# Recognition of UspA by a designed minibinder

The target was universal stress protein UspA from an unclassified *Phenylobacterium*.

Target sequence: MSDTSPNPSALGGVLVHVEPGEASHDRVQVAISLAKTMGARLIGLGAEMAQPLVASPYGGVNTAEWVVAMNQQIEEDLAAAQKVFSHEAAGLDSEWRAMRETPARALAALSRSADLIVVSAHPQTNYYRAADPAEVVMRSGRPVLVVPDKGAPLKGDAVVVAWKDTREARRALQDGLPFLQRAKQVVVAAVCSQDETGAVQRQVDDVIDYLSRRGVAARATAKVSVASDAGVVGELNAAAQAIGADLIVAGAYGQSRLREWVFGGVTRTLMDEPTRYLLLSH

Starting binder: MSESESIKSIFKIFKEQVKKRLKNGKPNRKEKRIIADEVKWEFKIFMFVLERRLKKASKNGNPESIKEIKEIIKMAKKFLKKVLKKLKR

Folding the sequences together gives this model.
């Protein structure tokens, strides 16, 4: 009567910011691929904010002329972005939205309609026209898939779950299920000090059991290392390299040294290994 | 003040703004790409202003203003090309 094994979790909606020209191409293609694979609705967002100016930055151009011209350029950018999205998303269950807002804030506002947000690792323009991935993670309340610069398409066949016993890591497990349930290999990687190994092993056993009950056959690796950002990132990268993983699932922390561990260190490592994706939950 | 004098002042300020960004941040290659994008975007805005002024000069039948604005557009495009070339290094 009932299924004896769970089906992979679906995503209902995938949200992506679209820019004119080629700047968003890689992340839009990733969002399209995920929408197809997971049967999700694709939501394309155009977003730009006019810089708040008191006076024109250029002599000979008054503030009113500059504001009019700036708003006209934004209109053209949003129209161009819509054209890019319409062509690339043709034939998909999709929606276009446009906002006069910074892309990070616009993504956060529309996250109420999405299960996943797709962002680039490194914005190619300023805050008024491109989204900072850290801001999106912190604001949105949805998992954020960070697309590496010039990386290969996401396969998701091997995935590392970065484990630390935090609320964010527990959210990342749940948010990661659509990816984990489709993966061929899943490794739960925990990095700890030597006096923590017993407690960490019990945590990882619980995580393996949690995943097993949801159709994910995972194995664990617990590594003893100096509790530094570089040490933790090094061990996570080694775990990912060992199985050829192109995706790391992790909890993301706030604006602390731990934030630098998750965003700074992992992002720097992603730059050195350009095919690795991050799925981050806060 | 003539349109030519106004545009020369704009180029001076713009050049100083670009230099300030490069000097203050000692930007790496990726940061230079962002600065170059900002410069291109700001020049698009400036071109919209010049195009609007050109339309007004054409509507008013002012051939000397038309000529001057077109020369300013040419100078601005040459200046942009020079700035972007420097930012690639």
């Amino acid at each position: 009567m009932s299924d004896t094994s769970p089906n992979p979790s679906a995503l209902g909606g995938v949200l992506v910011h679209v820019e004119p020209g080629e700047a968003s191409h890689d992340r839009v293609q990733v969002a399209i691929s995920l929408a197809k694979t997971m049967g999700a609705r694709l939501i394309g967002l155009g977003a730009e904010m006019a810089q708040p100016l008191v006076a024109s930055p250029y002599g000979g151009v008054n503030t009113a002329e500059w504001v009019v011209a700036m708003n006209q350029q934004i209109e053209e950018d949003l129209a161009a972005a819509q054209k890019v999205f319409s062509h690339e998303a043709a034939g998909l269950d999709s929606e276009w939205r446009a906002m006069r807002e910074t892309p990070a804030r616009a993504l956060a506002a529309l996250s109420r309609s999405a299960d996943l947000i797709v962002v680039s690792a490194h914005p190619q323009t300023n805050y008024y026209r491109a989204a900072d991935p850290a801001e999106v993670v912190m604001r949105s309340g949805r998992p954020v898939l960070v697309v590496p610069d010039k990386g290969a398409p996401l396969k998701g066949d091997a995935v590392v779950v970065a484990w630390k016993d935090t609320r964010e890591a527990r959210r990342a497990l749940q948010d990661g299920l659509p990816f984990l349930q489709r993966a061929k290999q899943v490794v739960v990687a925990a990095v700890c000090s030597q006096d923590e190994t017993g407690a960490v092993q019990r945590q990882v056993d619980d995580v393996i059991d949690y995943l097993s009950r949801r159709g994910v056959a995972a194995r664990a690796t617990a590594k003893v290392s100096v509790a530094s950002d570089a040490g933790v990132v090094g061990e996570l990268n080694a775990a990912a390299q060992a199985i050829g993983a192109d995706l790391i699932v992790a909890g993301a922390y706030g604006q602390s040294r731990l934030r630098e561990w998750v965003f700074g260190g992992v992002t720097r490592t992603l730059m050195d290994e350009p095919t690795r994706y991050l799925l981050l939950s806060h | 003040m003539s349109e030519s004098e106004s545009i020369k002042s704009i180029f001076k300020i713009f050049k100083e703004q670009v230099k300030k960004r490069l000097k203050n941040g000692k930007p790496n290659r990726k940061e230079k790409r962002i600065i170059a994008d900002e410069v291109k975007w700001e020049f698009k805005i400036f071109m919209f202003v010049l195009e609007r002024r050109l339309k007004k000069a054409s509507k008013n039948g002012n051939p000397e203003s038309i000529k001057e604005i077109k020369e300013i557009i040419k100078m601005a495009k040459k200046f942009l090309k020079k700035v972007l070339k420097k930012l690639k290094r």

All structures and binding effects described here were predicted by computation, and none was measured.

## 1. F14W + F46H + R53Y

In the starting binder, F14 on helix 1 had no steady partner. On helix 2, F46 rested against target W66, and R53 formed a salt bridge with target E65. Predicted binding was reduced. H46 kept the packing and hydrogen-bonded to target Y58, which W14 grazed, while Y53 hydrogen-bonded to target E65. Losing the charge pair or making position 46 more polar may have been responsible.

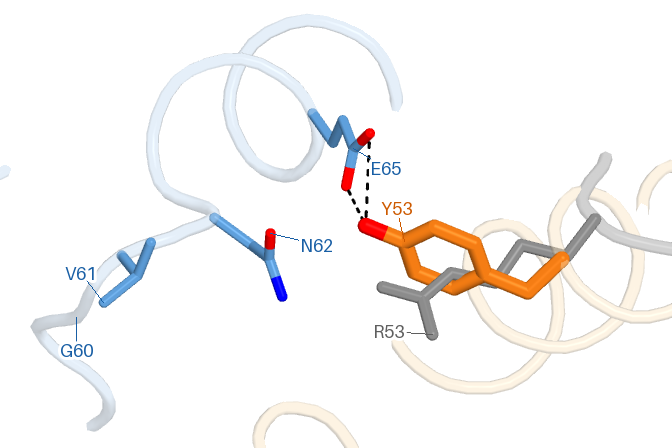
R53Y near target V61, N62 and E65, with the old side chain gray, the new one orange and target residues blue. These views use one predicted model apiece and draw its polar contacts as dashes; the text counts only contacts that most of the models share.

## 2. K44H + F46D

Binder K44 lay against target Q73, and F46 against target W66. This mutant was expected to be a much weaker binder. It could not be placed reliably on the target, but burying a carboxylate against tryptophan is a plausible penalty.

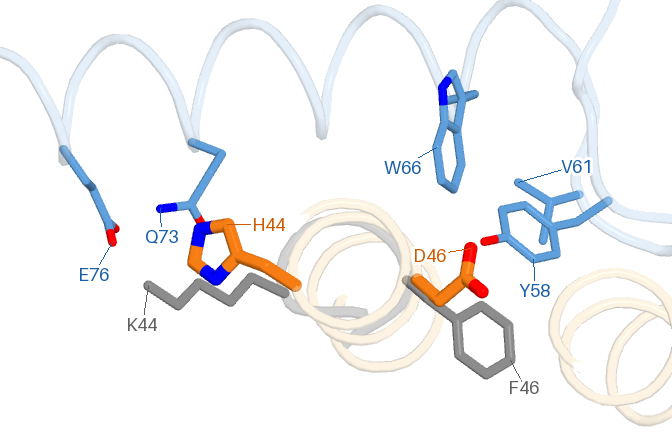
K44H + F46D laid onto the parent's pose, near target W66 and Q73.

## 3. D37E + W41F

Binder D37 hydrogen-bonded to target T125 and paired with R129. Binder W41 nestled among target M70, Q73, I74 and R129 and hydrogen-bonded to D77. The edits reduced predicted binding. E37 only brushed the target loop, and F41 lost target I74 and D77. The smaller ring probably filled the site less well, although neither edit was tested alone.

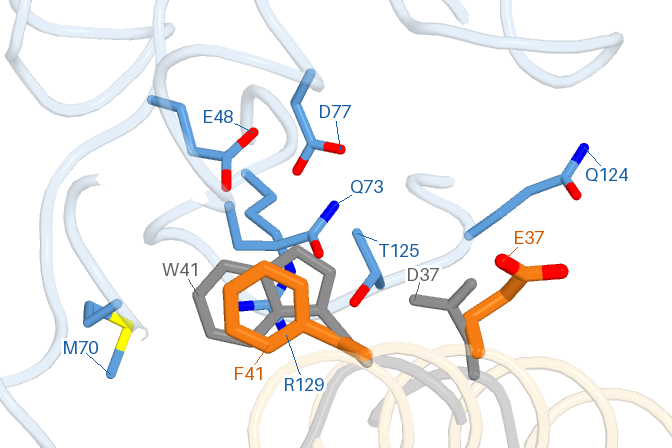
D37E + W41F among target M70, Q73, D77, T125 and R129.

## 4. E42L + I45L

Binder E42 made no lasting contact, whereas I45 touched target W66, A69, M70 and Q73. Predicted binding was essentially unchanged, and the parent sequence was kept. In a shifted pose, L42 found no partner and L45 met the same residues as before, suggesting that this patch accepted either aliphatic shape.

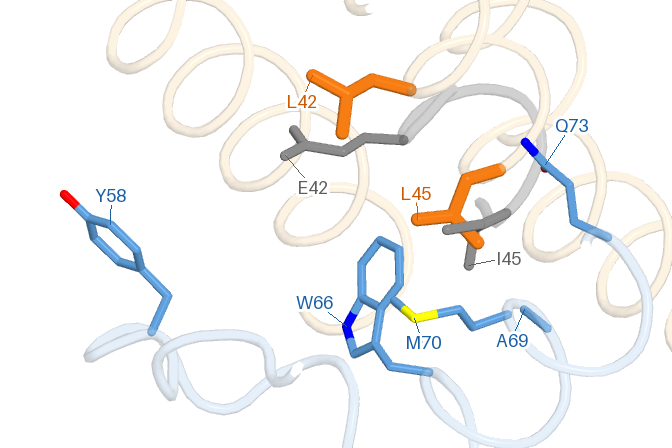
E42L + I45L near target W66, A69, M70 and Q73.

## 5. I10Y + E42N + F46L

Binder I10 grazed target V61, E42 was unengaged, and F46 leaned on target W66. Predicted binding improved, and this mutant became the parent sequence. Y10 packed against target V61, E65 and W66, hydrogen-bonding to E65 and the N62 backbone. L46 retained target W66, which N42 lightly touched, and binder E38 gained a hydrogen bond to target Q51. Better enclosure of the tryptophan may have helped, but no single edit could be credited.

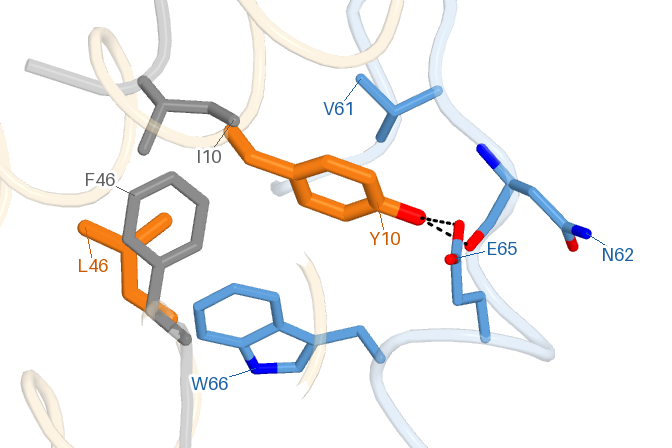
I10Y + F46L near target V61, E65 and W66, with the old binder laid onto the new pose.

## 6. E38R

Binder E38 hydrogen-bonded to target Q51. Reversing its charge left predicted binding about the same. The pose shifted, bringing R38 against target Y128 and binder Q17 against target L53 and V54, perhaps offsetting the lost bond.

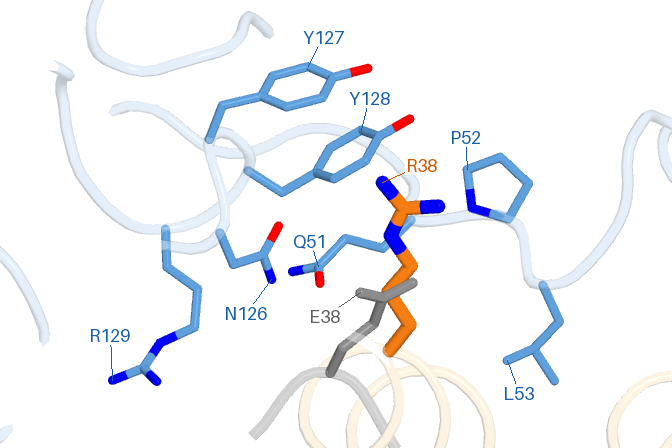
E38R near target Q51, L53 and Y128.

## 7. E38K

Lysine replaced the same glutamate, the partner of target Q51. Predicted binding was again effectively unchanged. K38 reached target Y128 in a shifted pose, while binder W41 lost contacts, including its bond to target D77. Position 38 apparently required no particular charge.

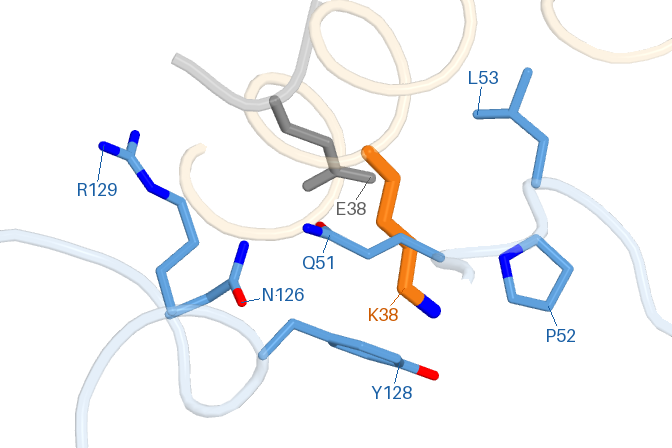
E38K near target Q51, N126 and Y128.

## 8. Y10R + R33K

Binder Y10 engaged target V61, N62, E65 and W66, and R33 hydrogen-bonded to target Q124. The result was expected to be a weaker binder. R10 kept target W66 and bonded to the V61 backbone, while K33 scarcely reached target Q124. A charge at position 10 may have suited the nonpolar patch poorly, though the lost bond at position 33 could also have mattered.

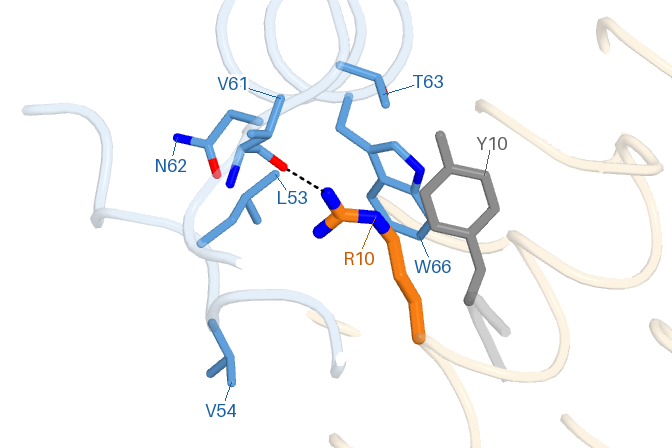
Y10R near target V61, N62 and W66, with the old binder laid onto the new pose.

## 9. I34Y + E38H

Binder I34 sat against target T125 and N126, and E38 bonded to target Q51. Predicted binding was sharply reduced. H38 preserved that bond, but Y34 retained only target N126, and binder D37 and W41 lost their hydrogen bonds to target T125 and D77. Since position 38 tolerated other residues, tyrosine's bulk beside the loop was the likelier cause.

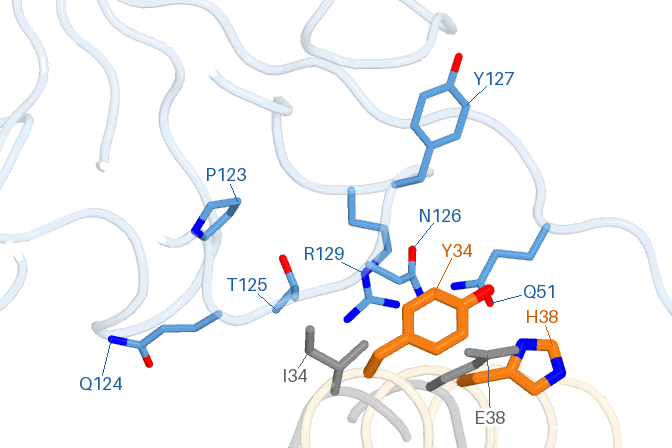
I34Y + E38H near target Q51, T125 and N126.

## 10. I13V + E38V + F48M

Binder I13 skimmed target V61, E38 bonded to target Q51, and F48 covered target A69 and Q72. No clear change in predicted binding followed. V13 met target V54 and A55, V38 made only glancing contacts, and M48 added target Q73 to the old ring's partners. Small gains and losses may have cancelled.

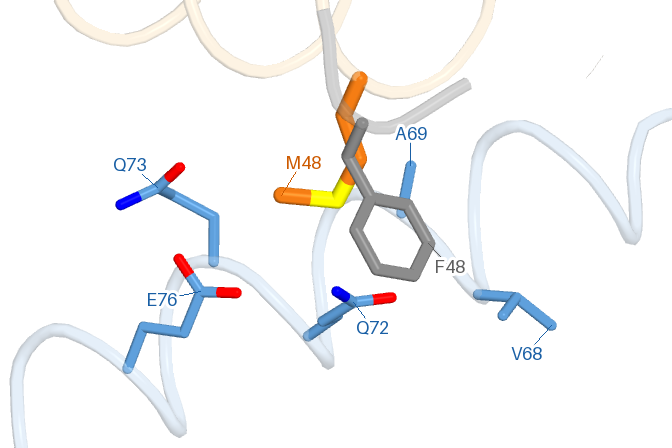
F48M near target A69, Q72 and Q73.

## 11. Y10L

Binder Y10 packed against target V61, E65 and W66, with hydrogen bonds to N62 and E65. With leucine there, predicted binding was roughly unchanged. L10 touched only target W66, which suggested that uncharged packing on this ring mattered more than tyrosine's hydrogen bonds. The parent sequence kept Y10.

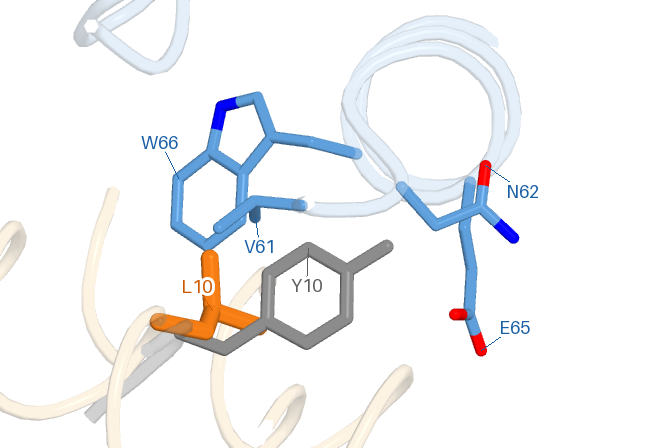
Y10L near target V61, N62, E65 and W66.

## 12. V49I

Binder V49 contacted target E65 and W66. The mutant was expected to bind about as well as the parent sequence. I49 also reached target A69, but binder I34 lost target N126 and binder E38 lost target Q51, possibly cancelling any gain.

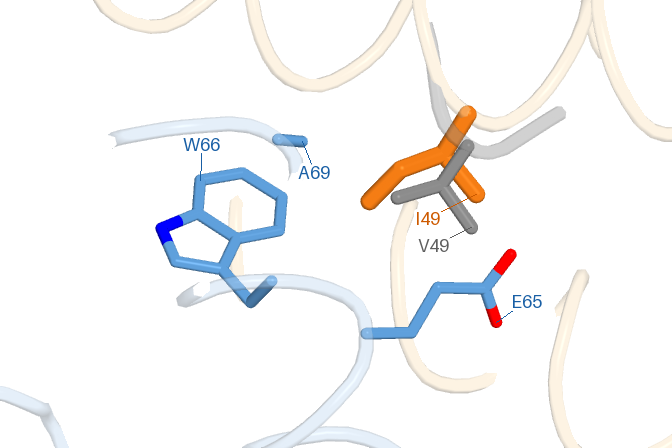
V49I near target E65, W66 and A69.

## 13. E38R + I45E

Binder E38 bonded to target Q51, while I45 fitted against target W66, A69 and M70. Predicted binding was greatly reduced, and no dependable model of the complex emerged. Because E38R alone had been neutral, the loss pointed to I45E, which presumably forced a charge into a hydrophobic patch.

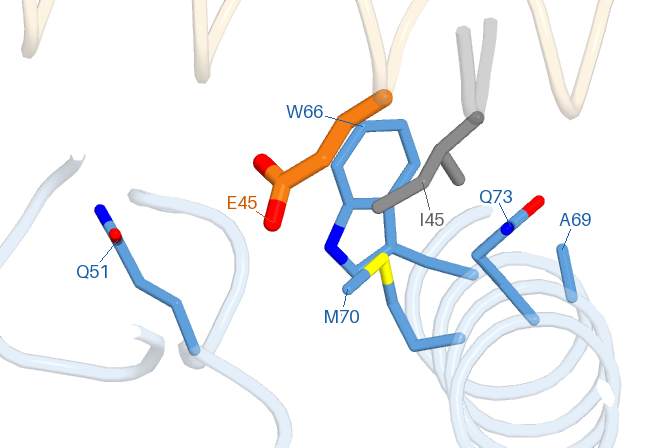
I45E near target W66, A69 and M70.

## 14. F48K

Binder F48 lay across target A69 and Q72. The mutant was expected to be a stronger binder and became the parent sequence. K48 kept both contacts, added target Q73 and formed a salt bridge with E76. Its methylene chain probably replaced the ring's packing while delivering a complementary charge. Elsewhere, binder K30 gained a hydrogen bond to target H122.

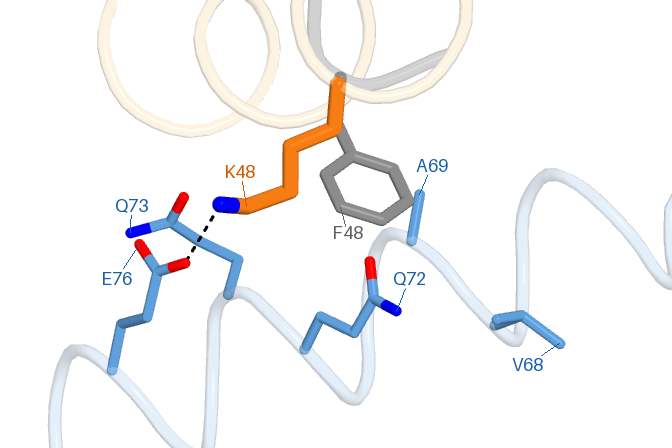
F48K near target A69, Q72, Q73 and E76.

## 15. Q17G + R52M

Binder Q17 rested on target L53, and R52 just reached target E65. Predicted binding improved, and both edits entered the parent sequence. M52 packed against target E65 and A69, G17 brushed target P57 and Y58, and binder Y10 and I13 gained contact with target G60. Methionine may have extended the nonpolar face, or glycine may have made room for the target loop; their contributions were not separated.

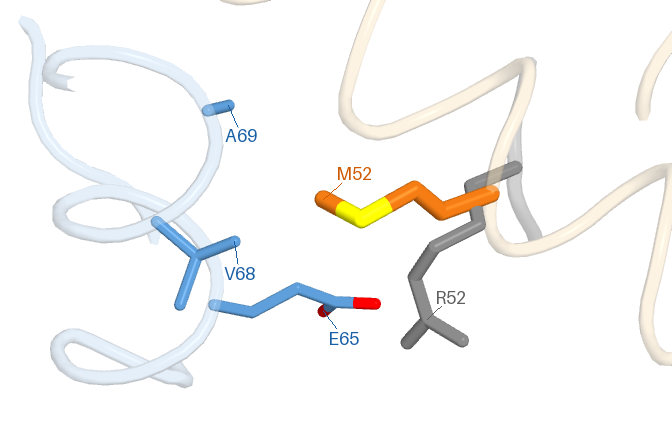
R52M near target E65, V68 and A69.

## 16. D37S

Binder D37 hydrogen-bonded to target T125 and formed a salt bridge with R129. Serine left predicted binding about level. It preserved the bond to target T125, so the salt bridge appeared dispensable, perhaps offset by a new bond from binder E38 to target N126.

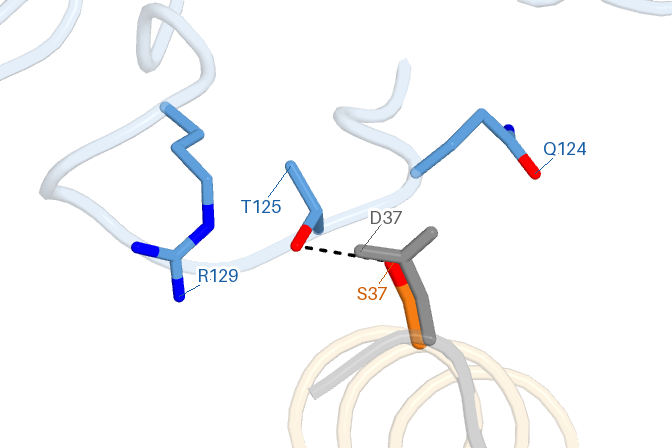
D37S near target Q124, T125 and R129.

## 17. I13V

Binder I13 touched target G60. Predicted binding was practically unchanged. V13 lay against target G59 and G60, suggesting that the shorter side chain covered this loop adequately.

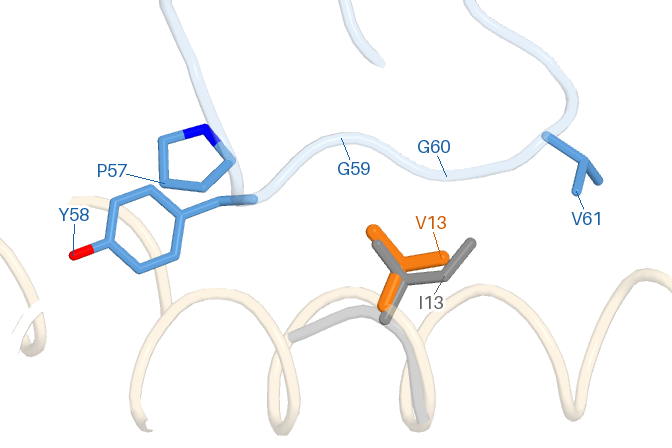
I13V near target G59, G60 and V61.

## What the target favored

The best design was mutant 15, which carried I10Y + Q17G + E42N + F46L + F48K + R52M and was expected to be a much stronger binder than the starting design.

Final binder: MSESESIKSYFKIFKEGVKKRLKNGKPNRKEKRIIADEVKWNFKILMKVLEMRLKKASKNGNPESIKEIKEIIKMAKKFLKKVLKKLKR

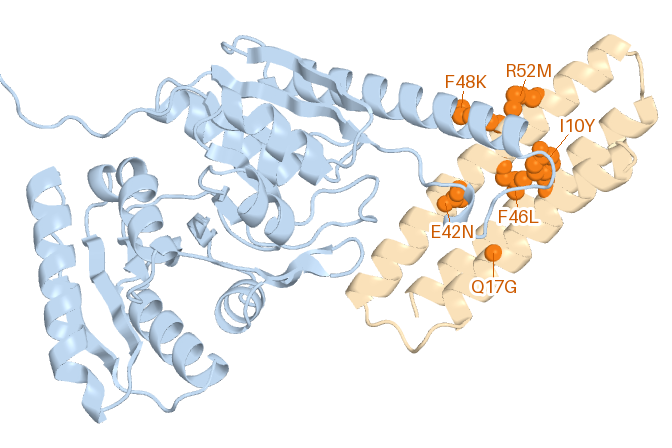
The final complex, with the target pale blue, the binder pale orange and side chains that differ from the start as orange spheres.

The predictions favored a hydrophobic face on binder helix 2, set against the target helix from E65 to D77. It comprised tryptophan at 41, isoleucine or leucine at 45, and nonpolar residues at 46, 49 and possibly 52. At its edge, lysine at 48, opposite target E76, gave the only improvement traceable to one edit, and binder R53 paired with target E65. On helix 1, tyrosine or leucine at 10 suited target W66. Binder position 38 accepted varied chemistry, while 13 and 37 tolerated smaller residues.

The predictions most disfavored mutants with an acid at binder position 45 or 46, or tyrosine at 34. Those with arginine at 10, phenylalanine at 41, or histidine at 46 alongside tyrosine at 53 also fared worse. Each of these edits had companions, so the blame remained an inference, best supported for I45E.